User: The target is a bacterial YdhG-like domain-containing protein.

Target sequence: MDEHVNAYIEKQQSPQREICYELRRIILEALPGVQEEMKWGVPSYDHGNYYIVALKTHVNIGFALKGLSKAERLLLKGKGKTMRHLEVFSLEKIEEKRVVKLILLVHERTQVSSTQNKQ

Starting minibinder: MSREEELKQLRMALDRKVEEAPDLDKDTMINAIKDYYEVIGNPEKFDEEKYKKMSHEELEKTIKEIKEEVS

Backbone model:
Amino acid sequence: MDEHVNAYIEKQQSPQREICYELRRIILEALPGVQEEMKWGVPSYDHGNYYIVALKTHVNIGFALKGLSKAERLLLKGKGKTMRHLEVFSLEKIEEKRVVKLILLVHERTQVSSTQNKQ
Amino acid sequence: MSREEELKQLRMALDRKVEEAPDLDKDTMINAIKDYYEVIGNPEKFDEEKYKKMSHEELEKTIKEIKEEVS
């Protein structure tokens, strides 16, 4: 586990700190061996395909939109053209199965796009 | 990573930083500005002490200005 990501999370206020730790665990368990780094001031995963950011009142977990259908993009919040997110306001409101499903969906879409470009 | 791809990812990151900025802490904004200067090839223009002295509002304005420059 990346020590700079750990330091980022440790400095957060509760409940954001606990939420960040849980979302980090979910990402790392869903994607064993995934790249983890600090980038743009926040924990970033798989070369920017996912991120965690602690905000004033909640935590966002972000997802790349590449390869997602219009219907799949509606599962996420935000106005970004290349990334959207889920908002998490408390630890007990994390829907782990939903988060894992989105992580794996995005992973499949980024892998399929790379594998199929010229098929 | 090609130069074009780096700039595309920078613009995408700045879009979300502008959306997030009202609720970001100052250290996160400062580190995002640091990464901006590294990506554009001018790391020497990042002056950490300058940004640490800025208010939250001044940092928000800086991030918005940076986004406009790379848009």

Reply: All structures and effects on binding described here are computed estimates, untested by experiment.

User: What does T28V do in the binder's second helix?

Reply: It is strongly disfavored by the calculation, so the starting design remains the template. Valine replaces threonine's hydroxyl with a methyl and still rests against the target's Gly41, while binder Leu24 loses touch with target Leu55. These small shifts do not readily explain so large a drop.

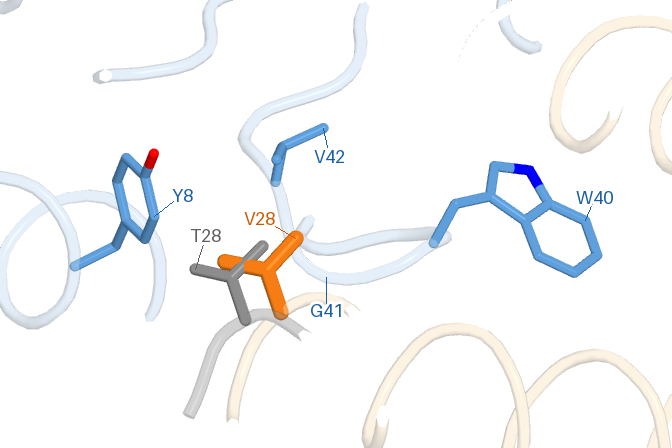
T28V near target Tyr8, Trp40, Gly41 and Val42, with the old side chain in gray, the new one in orange and target residues in blue. Only one of the repeated predictions is pictured each time, with dashes for its possible hydrogen bonds; a bond that most other predictions lack is treated as absent in the text.

User: What about L10W with A13V, in the first helix?

Reply: This variant is far inferior by the score. Binder Leu10 and Ala13 both lie against the target's Trp40, and with both enlarged, the binder has no reliably predicted placement. Crowding around that ring is a plausible cause, though neither substitution can be singled out.

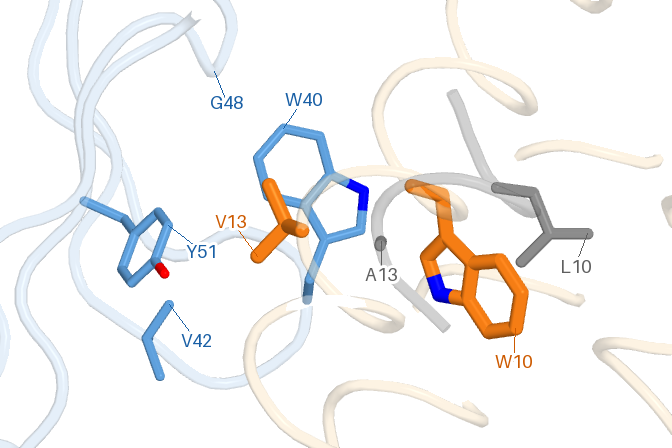
L10W and A13V with target Trp40, Val42, Gly48 and Tyr51.

User: And E19L together with D35N?

Reply: The pair is computed to be highly unfavorable. In the template, binder Glu19 grazes target Gly78, Lys79 and His85, while binder Asp35 leans on target Trp40 and hydrogen-bonds to its backbone. The variant's binding mode is uncertain. Both substitutions remove a negative charge, which may matter on this lysine-rich surface.

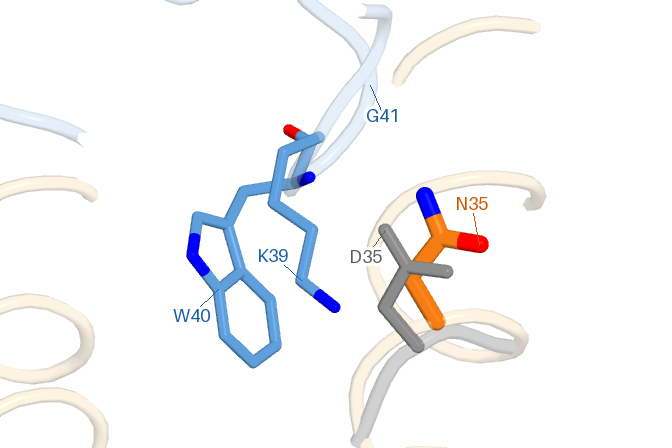
D35N near target Lys39, Trp40 and Gly41, with the variant laid onto the template's pose.

User: How does R16W fare?

Reply: It is favored by the calculation and becomes the template. Binder Arg16 lies against the target's Tyr51 and Met83. Tryptophan keeps those partners and also reaches target Val42 and Val53, while binder Glu20 gains a hydrogen bond to target Asn60. A broad aromatic ring probably covers this largely hydrophobic patch better than a flexible, charged chain.

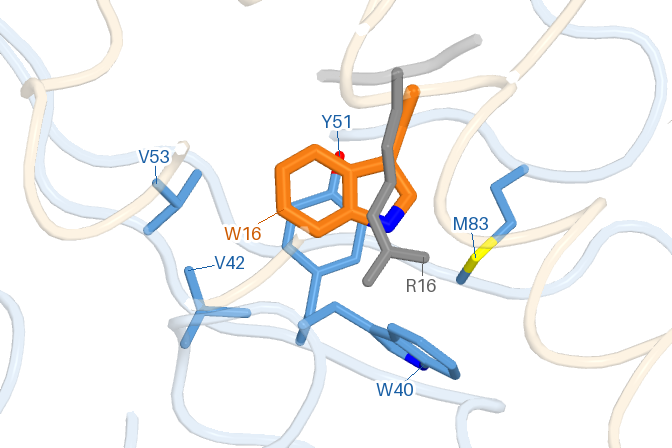
R16W among target Trp40, Val42, Tyr51, Val53 and Met83.

User: What happens with D15Y and W16I?

Reply: By the score, the result is much inferior to the template, and no dependable binding mode emerges. Binder Asp15 had hydrogen-bonded to target Thr82 and the backbone of Lys81 and Thr82, while binder Trp16 covered the hydrophobic patch. Losing the carboxylate, shrinking the ring to isoleucine, or both could be responsible.

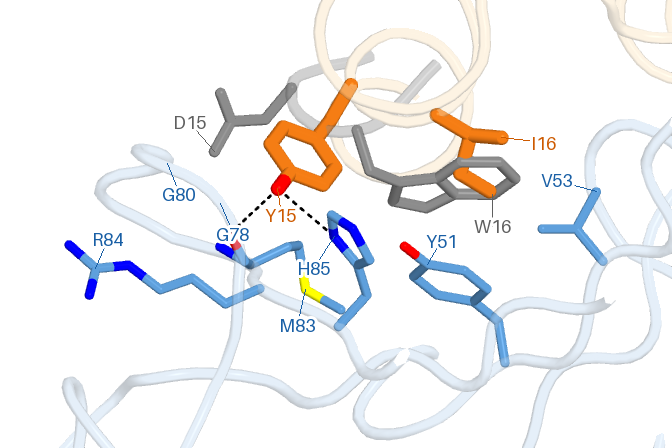
D15Y and W16I with target Tyr51, Val53, Gly80, Met83 and His85.

User: And W16N combined with T28V?

Reply: The calculation heavily disfavors this combination. Binder Asn16 hydrogen-bonds to target Tyr51 and His85 and touches Met83 and Arg84, but gives up tryptophan's contacts with Val42 and Val53. Binder Val28 stays against target Gly41. The new hydrogen bonds may be poor compensation for the lost nonpolar surface, although this variant cannot separate the two substitutions.

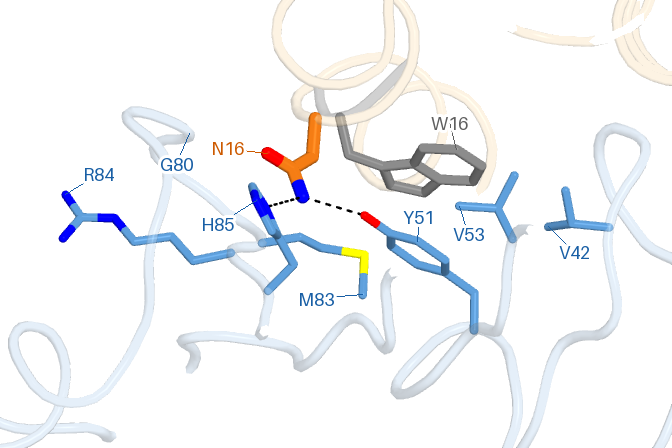
W16N near target Val42, Tyr51, Val53, Met83, Arg84 and His85.

User: What does T28V do alone, now that the template has Trp16?

Reply: It is computed to be roughly neutral, and the template keeps Thr28. Valine retains the contact with target Gly41 and adds Val42. Its earlier penalty therefore seems to depend on the surrounding sequence, and W16N is the likelier cause of the previous variant's decline.

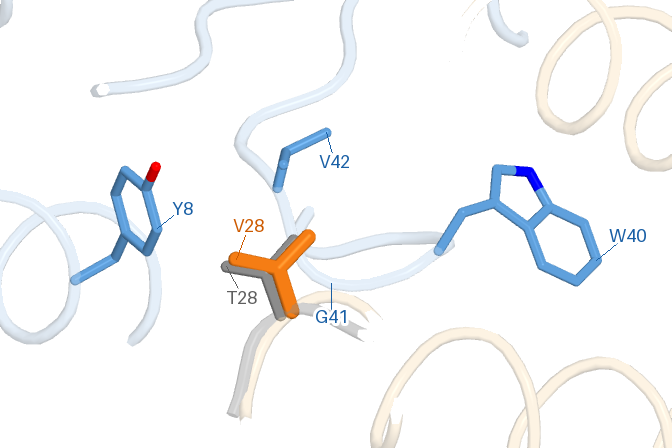
T28V beside target Tyr8, Trp40, Gly41 and Val42.

User: How about Q9A with M12P?

Reply: Together they are computed to be very unfavorable. Binder Gln9 touches target His47 and hydrogen-bonds to its backbone, whereas alanine makes no consistent contact. Binder Pro12 still meets target Thr82 and Met83, as methionine does, but proline lacks the backbone NH that a helix needs. Either a lost hydrogen bond or a strained helix could contribute.

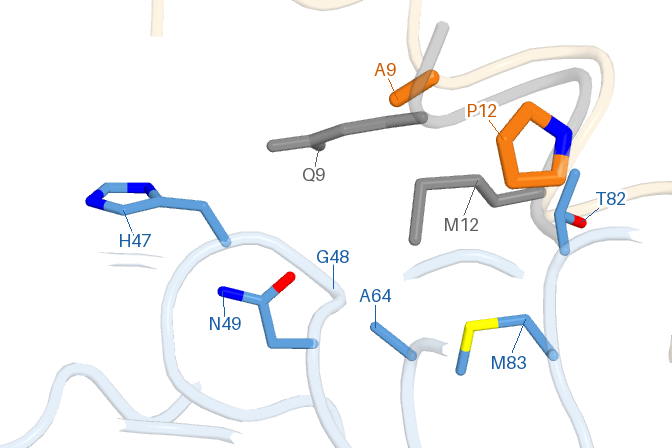
Q9A and M12P with target His47, Gly48, Thr82 and Met83.

User: What comes of W16L plus A32E?

Reply: This variant is inferior by a wide margin in the score, and the prediction cannot place it with confidence. Leucine offers less surface than binder Trp16 to the hydrophobic patch. Glutamate adds bulk and charge where binder Ala32 sits against target Trp40. Both are plausible liabilities, and their shares are unknown.

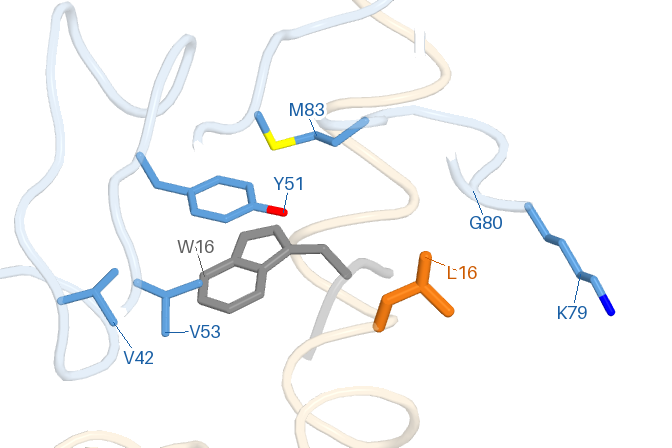
W16L near target Val42, Tyr51, Val53 and Met83, with the variant laid onto the template's pose.

User: What is the effect of R11K?

Reply: The calculation disfavors it. Binder Arg11 only brushes target Thr82, and lysine keeps the charge but has no persistent target partner. Binder Glu20 also gains contact with target Tyr51. The contacts offer no clear explanation for the decline.

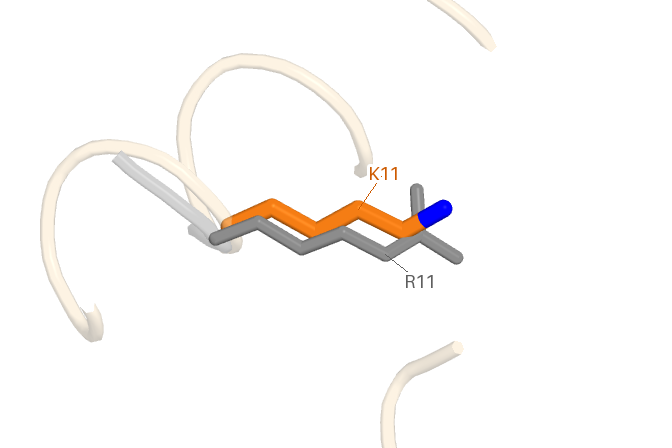
R11K, with no target residue close enough to be drawn.

User: And Q9E?

Reply: Q9E is superior by the score and is carried forward. Where binder Gln9 engaged only target His47, glutamate forms a salt bridge with Lys39, hydrogen-bonds to Trp40 and lies along both, as well as His47 and Gly48. Binder Met1 also comes against target His47. The new polar interactions apparently outweigh the loss of glutamine's backbone hydrogen bond and the nearby negative charge of target Glu37.

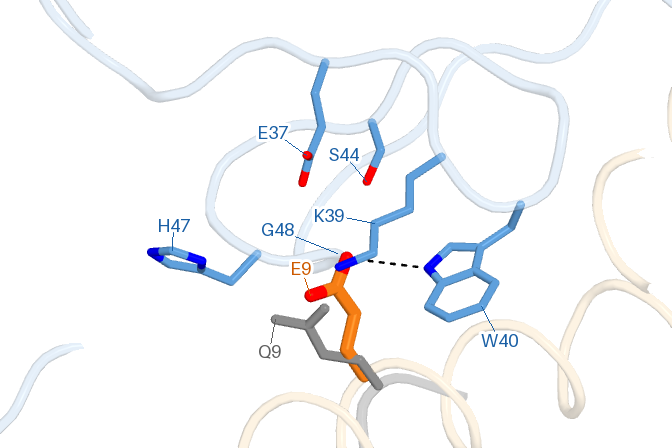
Q9E among target Glu37, Lys39, Trp40, His47 and Gly48.

User: What does E9L do at that same position?

Reply: It is sharply disfavored by the calculation. Leucine touches only target His47, losing both the salt bridge to Lys39 and the hydrogen bond to Trp40. It has similar bulk to glutamate but no polar tip, which suggests that this site rewards charge pairing and hydrogen bonding more than simple filling.

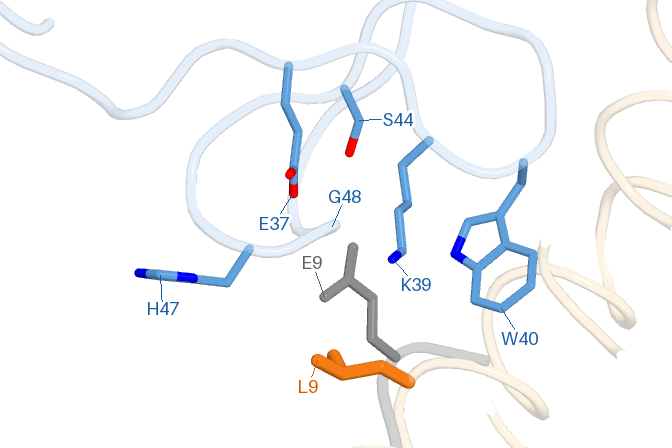
E9L with target Glu37, Lys39, Trp40, His47 and Gly48.

User: How does N31A compare with the template?

Reply: The two are about level by the score, so Asn31 stays. Both asparagine and alanine merely skim the target's Gly41, suggesting that the amide contributes little in this template.

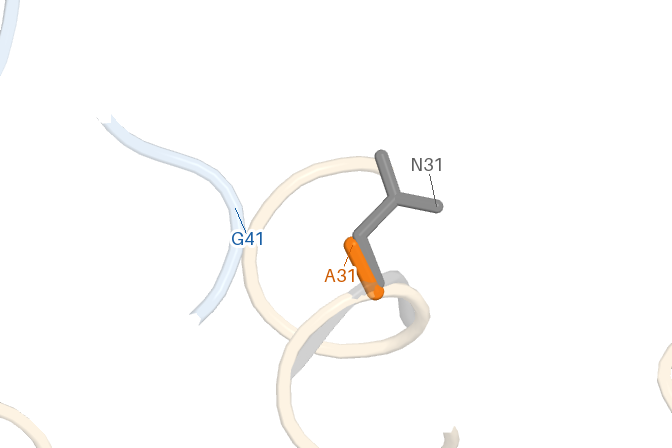
N31A beside target Gly41.

User: What about W16I by itself?

Reply: It is computed to be unfavorable. Isoleucine still meets target Tyr51 and Met83 but does not reach Val42 as binder Trp16 does. With the substitution isolated, the inference is firmer that hydrophobicity alone is not enough, and that the ring's size and shape matter.

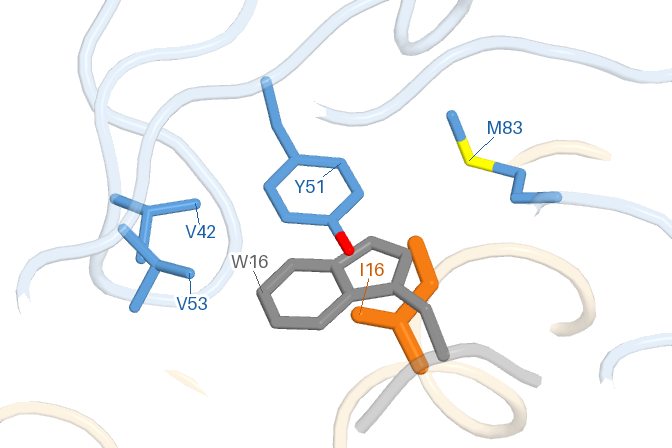
W16I with target Val42, Tyr51, Val53 and Met83.

User: And D35E, in the second helix?

Reply: The score puts this variant far below the template. Glutamate keeps binder Asp35's contact and backbone hydrogen bond with target Trp40, and adds contact with Lys39 and a hydrogen bond to the Gly41 backbone. However, binder Glu9 loses its hold on target Trp40, and binder Met1 leaves His47. The extra methylene seems to make local gains at the expense of the arrangement around Glu9.

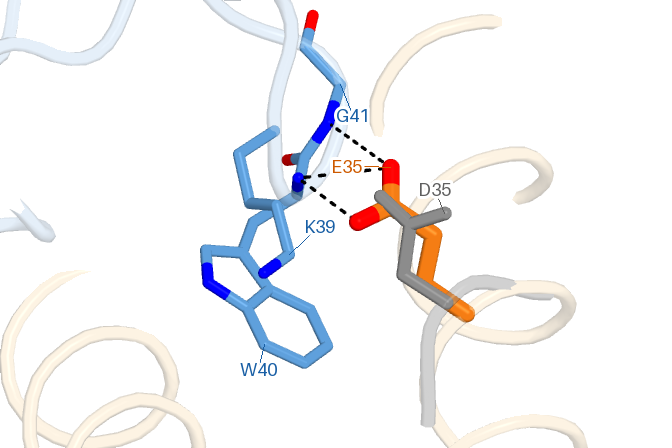
D35E near target Lys39, Trp40 and Gly41.

User: What happens when E20L is paired with T28V?

Reply: The calculation favors the pair, and both enter the template. Binder Glu20 had hydrogen-bonded to target Tyr51 and Asn60, whereas leucine only lightly touches those residues, Val53 and His85. Binder Val28 adds target Val42 to its Gly41 contact, and binder Asp23 loses target Leu55.

Removing a charge beside the hydrophobic patch may help, but the contacts do not clearly explain the gain. T28V was neutral on an earlier template, yet its effect varies with context, so E20L cannot take sole credit.

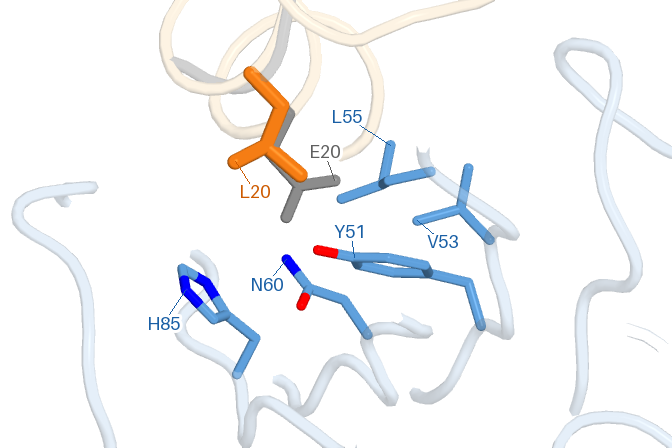
E20L among target Tyr51, Val53, Leu55, Asn60 and His85.

User: How do D15E and A32G fare together?

Reply: They are computed to be favorable, and the template takes both. Binder Glu15 keeps aspartate's hydrogen bonds to target Lys81 and Thr82, lies more fully along that loop and gains a hydrogen bond to the Met83 backbone. Binder Gly32, lacking alanine's methyl, only grazes target Trp40 and Gly41.

Elsewhere, binder Asp27 forms a salt bridge with target Lys11, Asp23 regains target Leu55, and Asn31 settles against target Gly41. Binder Trp16, Val28 and Val39 lose target Val53, Gly41 and Trp40, respectively. Glutamate's longer reach and a slight resettling of the second helix could both contribute.

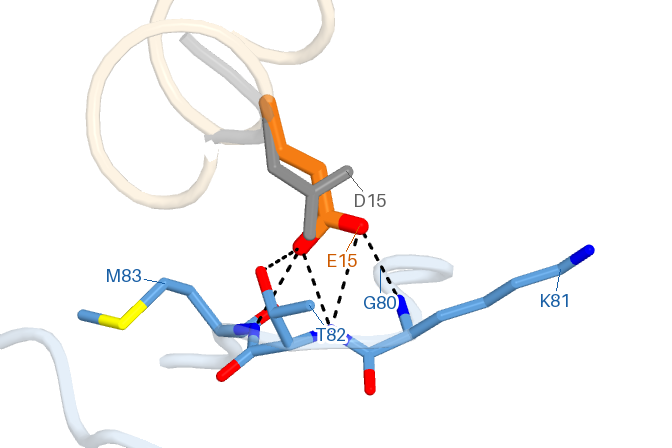
D15E along target Gly80, Lys81, Thr82 and Met83.

User: What about V28D with N31E?

Reply: This variant is inferior by the score, so the template is unchanged. Binder Val28 rests on target Val42, whereas aspartate makes only glancing contacts there and with neighbors such as Tyr8 and Trp40. Binder Glu31 still meets target Gly41, and binder Val39 regains Trp40, but the salt bridge from binder Asp27 to target Lys11 disappears. Added negative charge may suit this mostly nonpolar surface poorly, though neither substitution is isolated.

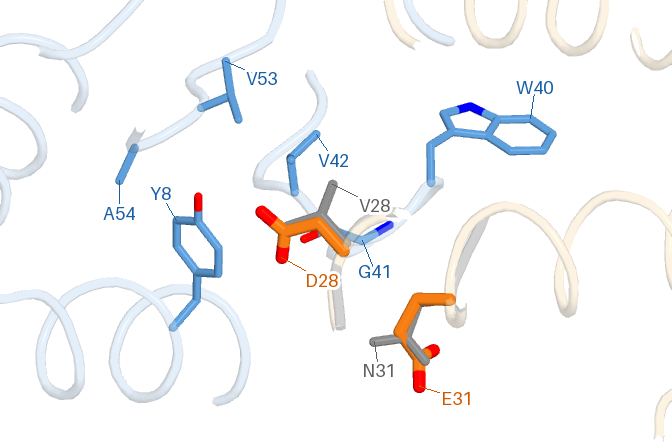
V28D and N31E with target Tyr8, Trp40, Gly41, Val42 and Val53.

User: Which design is best overall, and what does this target want?

Reply: The best carries Q9E, D15E, W16 in place of Arg16 (R16W), E20L, T28V and A32G. It is far superior to the start by the score, and its interface is predicted with confidence.

Final sequence: MSREEELKELRMALEWKVELAPDLDKDVMINGIKDYYEVIGNPEKFDEEKYKKMSHEELEKTIKEIKEEVS

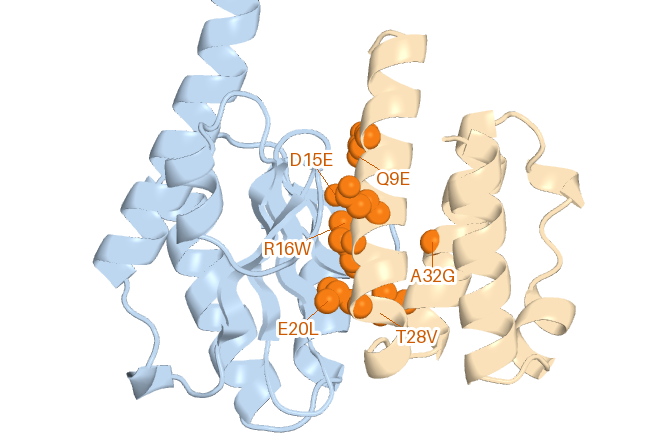
The whole final complex, with the target in pale blue, the binder in pale orange and side chains that differ from the start as orange spheres.

The predictions favor a binder that surrounds target Trp40, here with Leu10, Ala13, Lys17 and Asp35, the last two hydrogen-bonding to its backbone. The best-supported choices are a large aromatic at binder position 16, covering target Val42, Tyr51 and Met83, and glutamate at position 9, engaging target Lys39 and Trp40. At position 35, the shorter aspartate is preferred to glutamate.

Support is less direct for substitutions favored only in pairs: glutamate at binder position 15 along the target's backbone from Lys81 to Met83, nonpolar residues at 20 and 28, and glycine at 32. Position 31 tolerated alanine, while Arg11 is preferred to lysine for unclear reasons.

The calculations argue against smaller side chains at binder position 16 and leucine at 9. From paired variants, they also caution against added bulk around target Trp40, proline in the first helix, removing the acids at 15, 19 and 35, and adding acids at 28 and 31.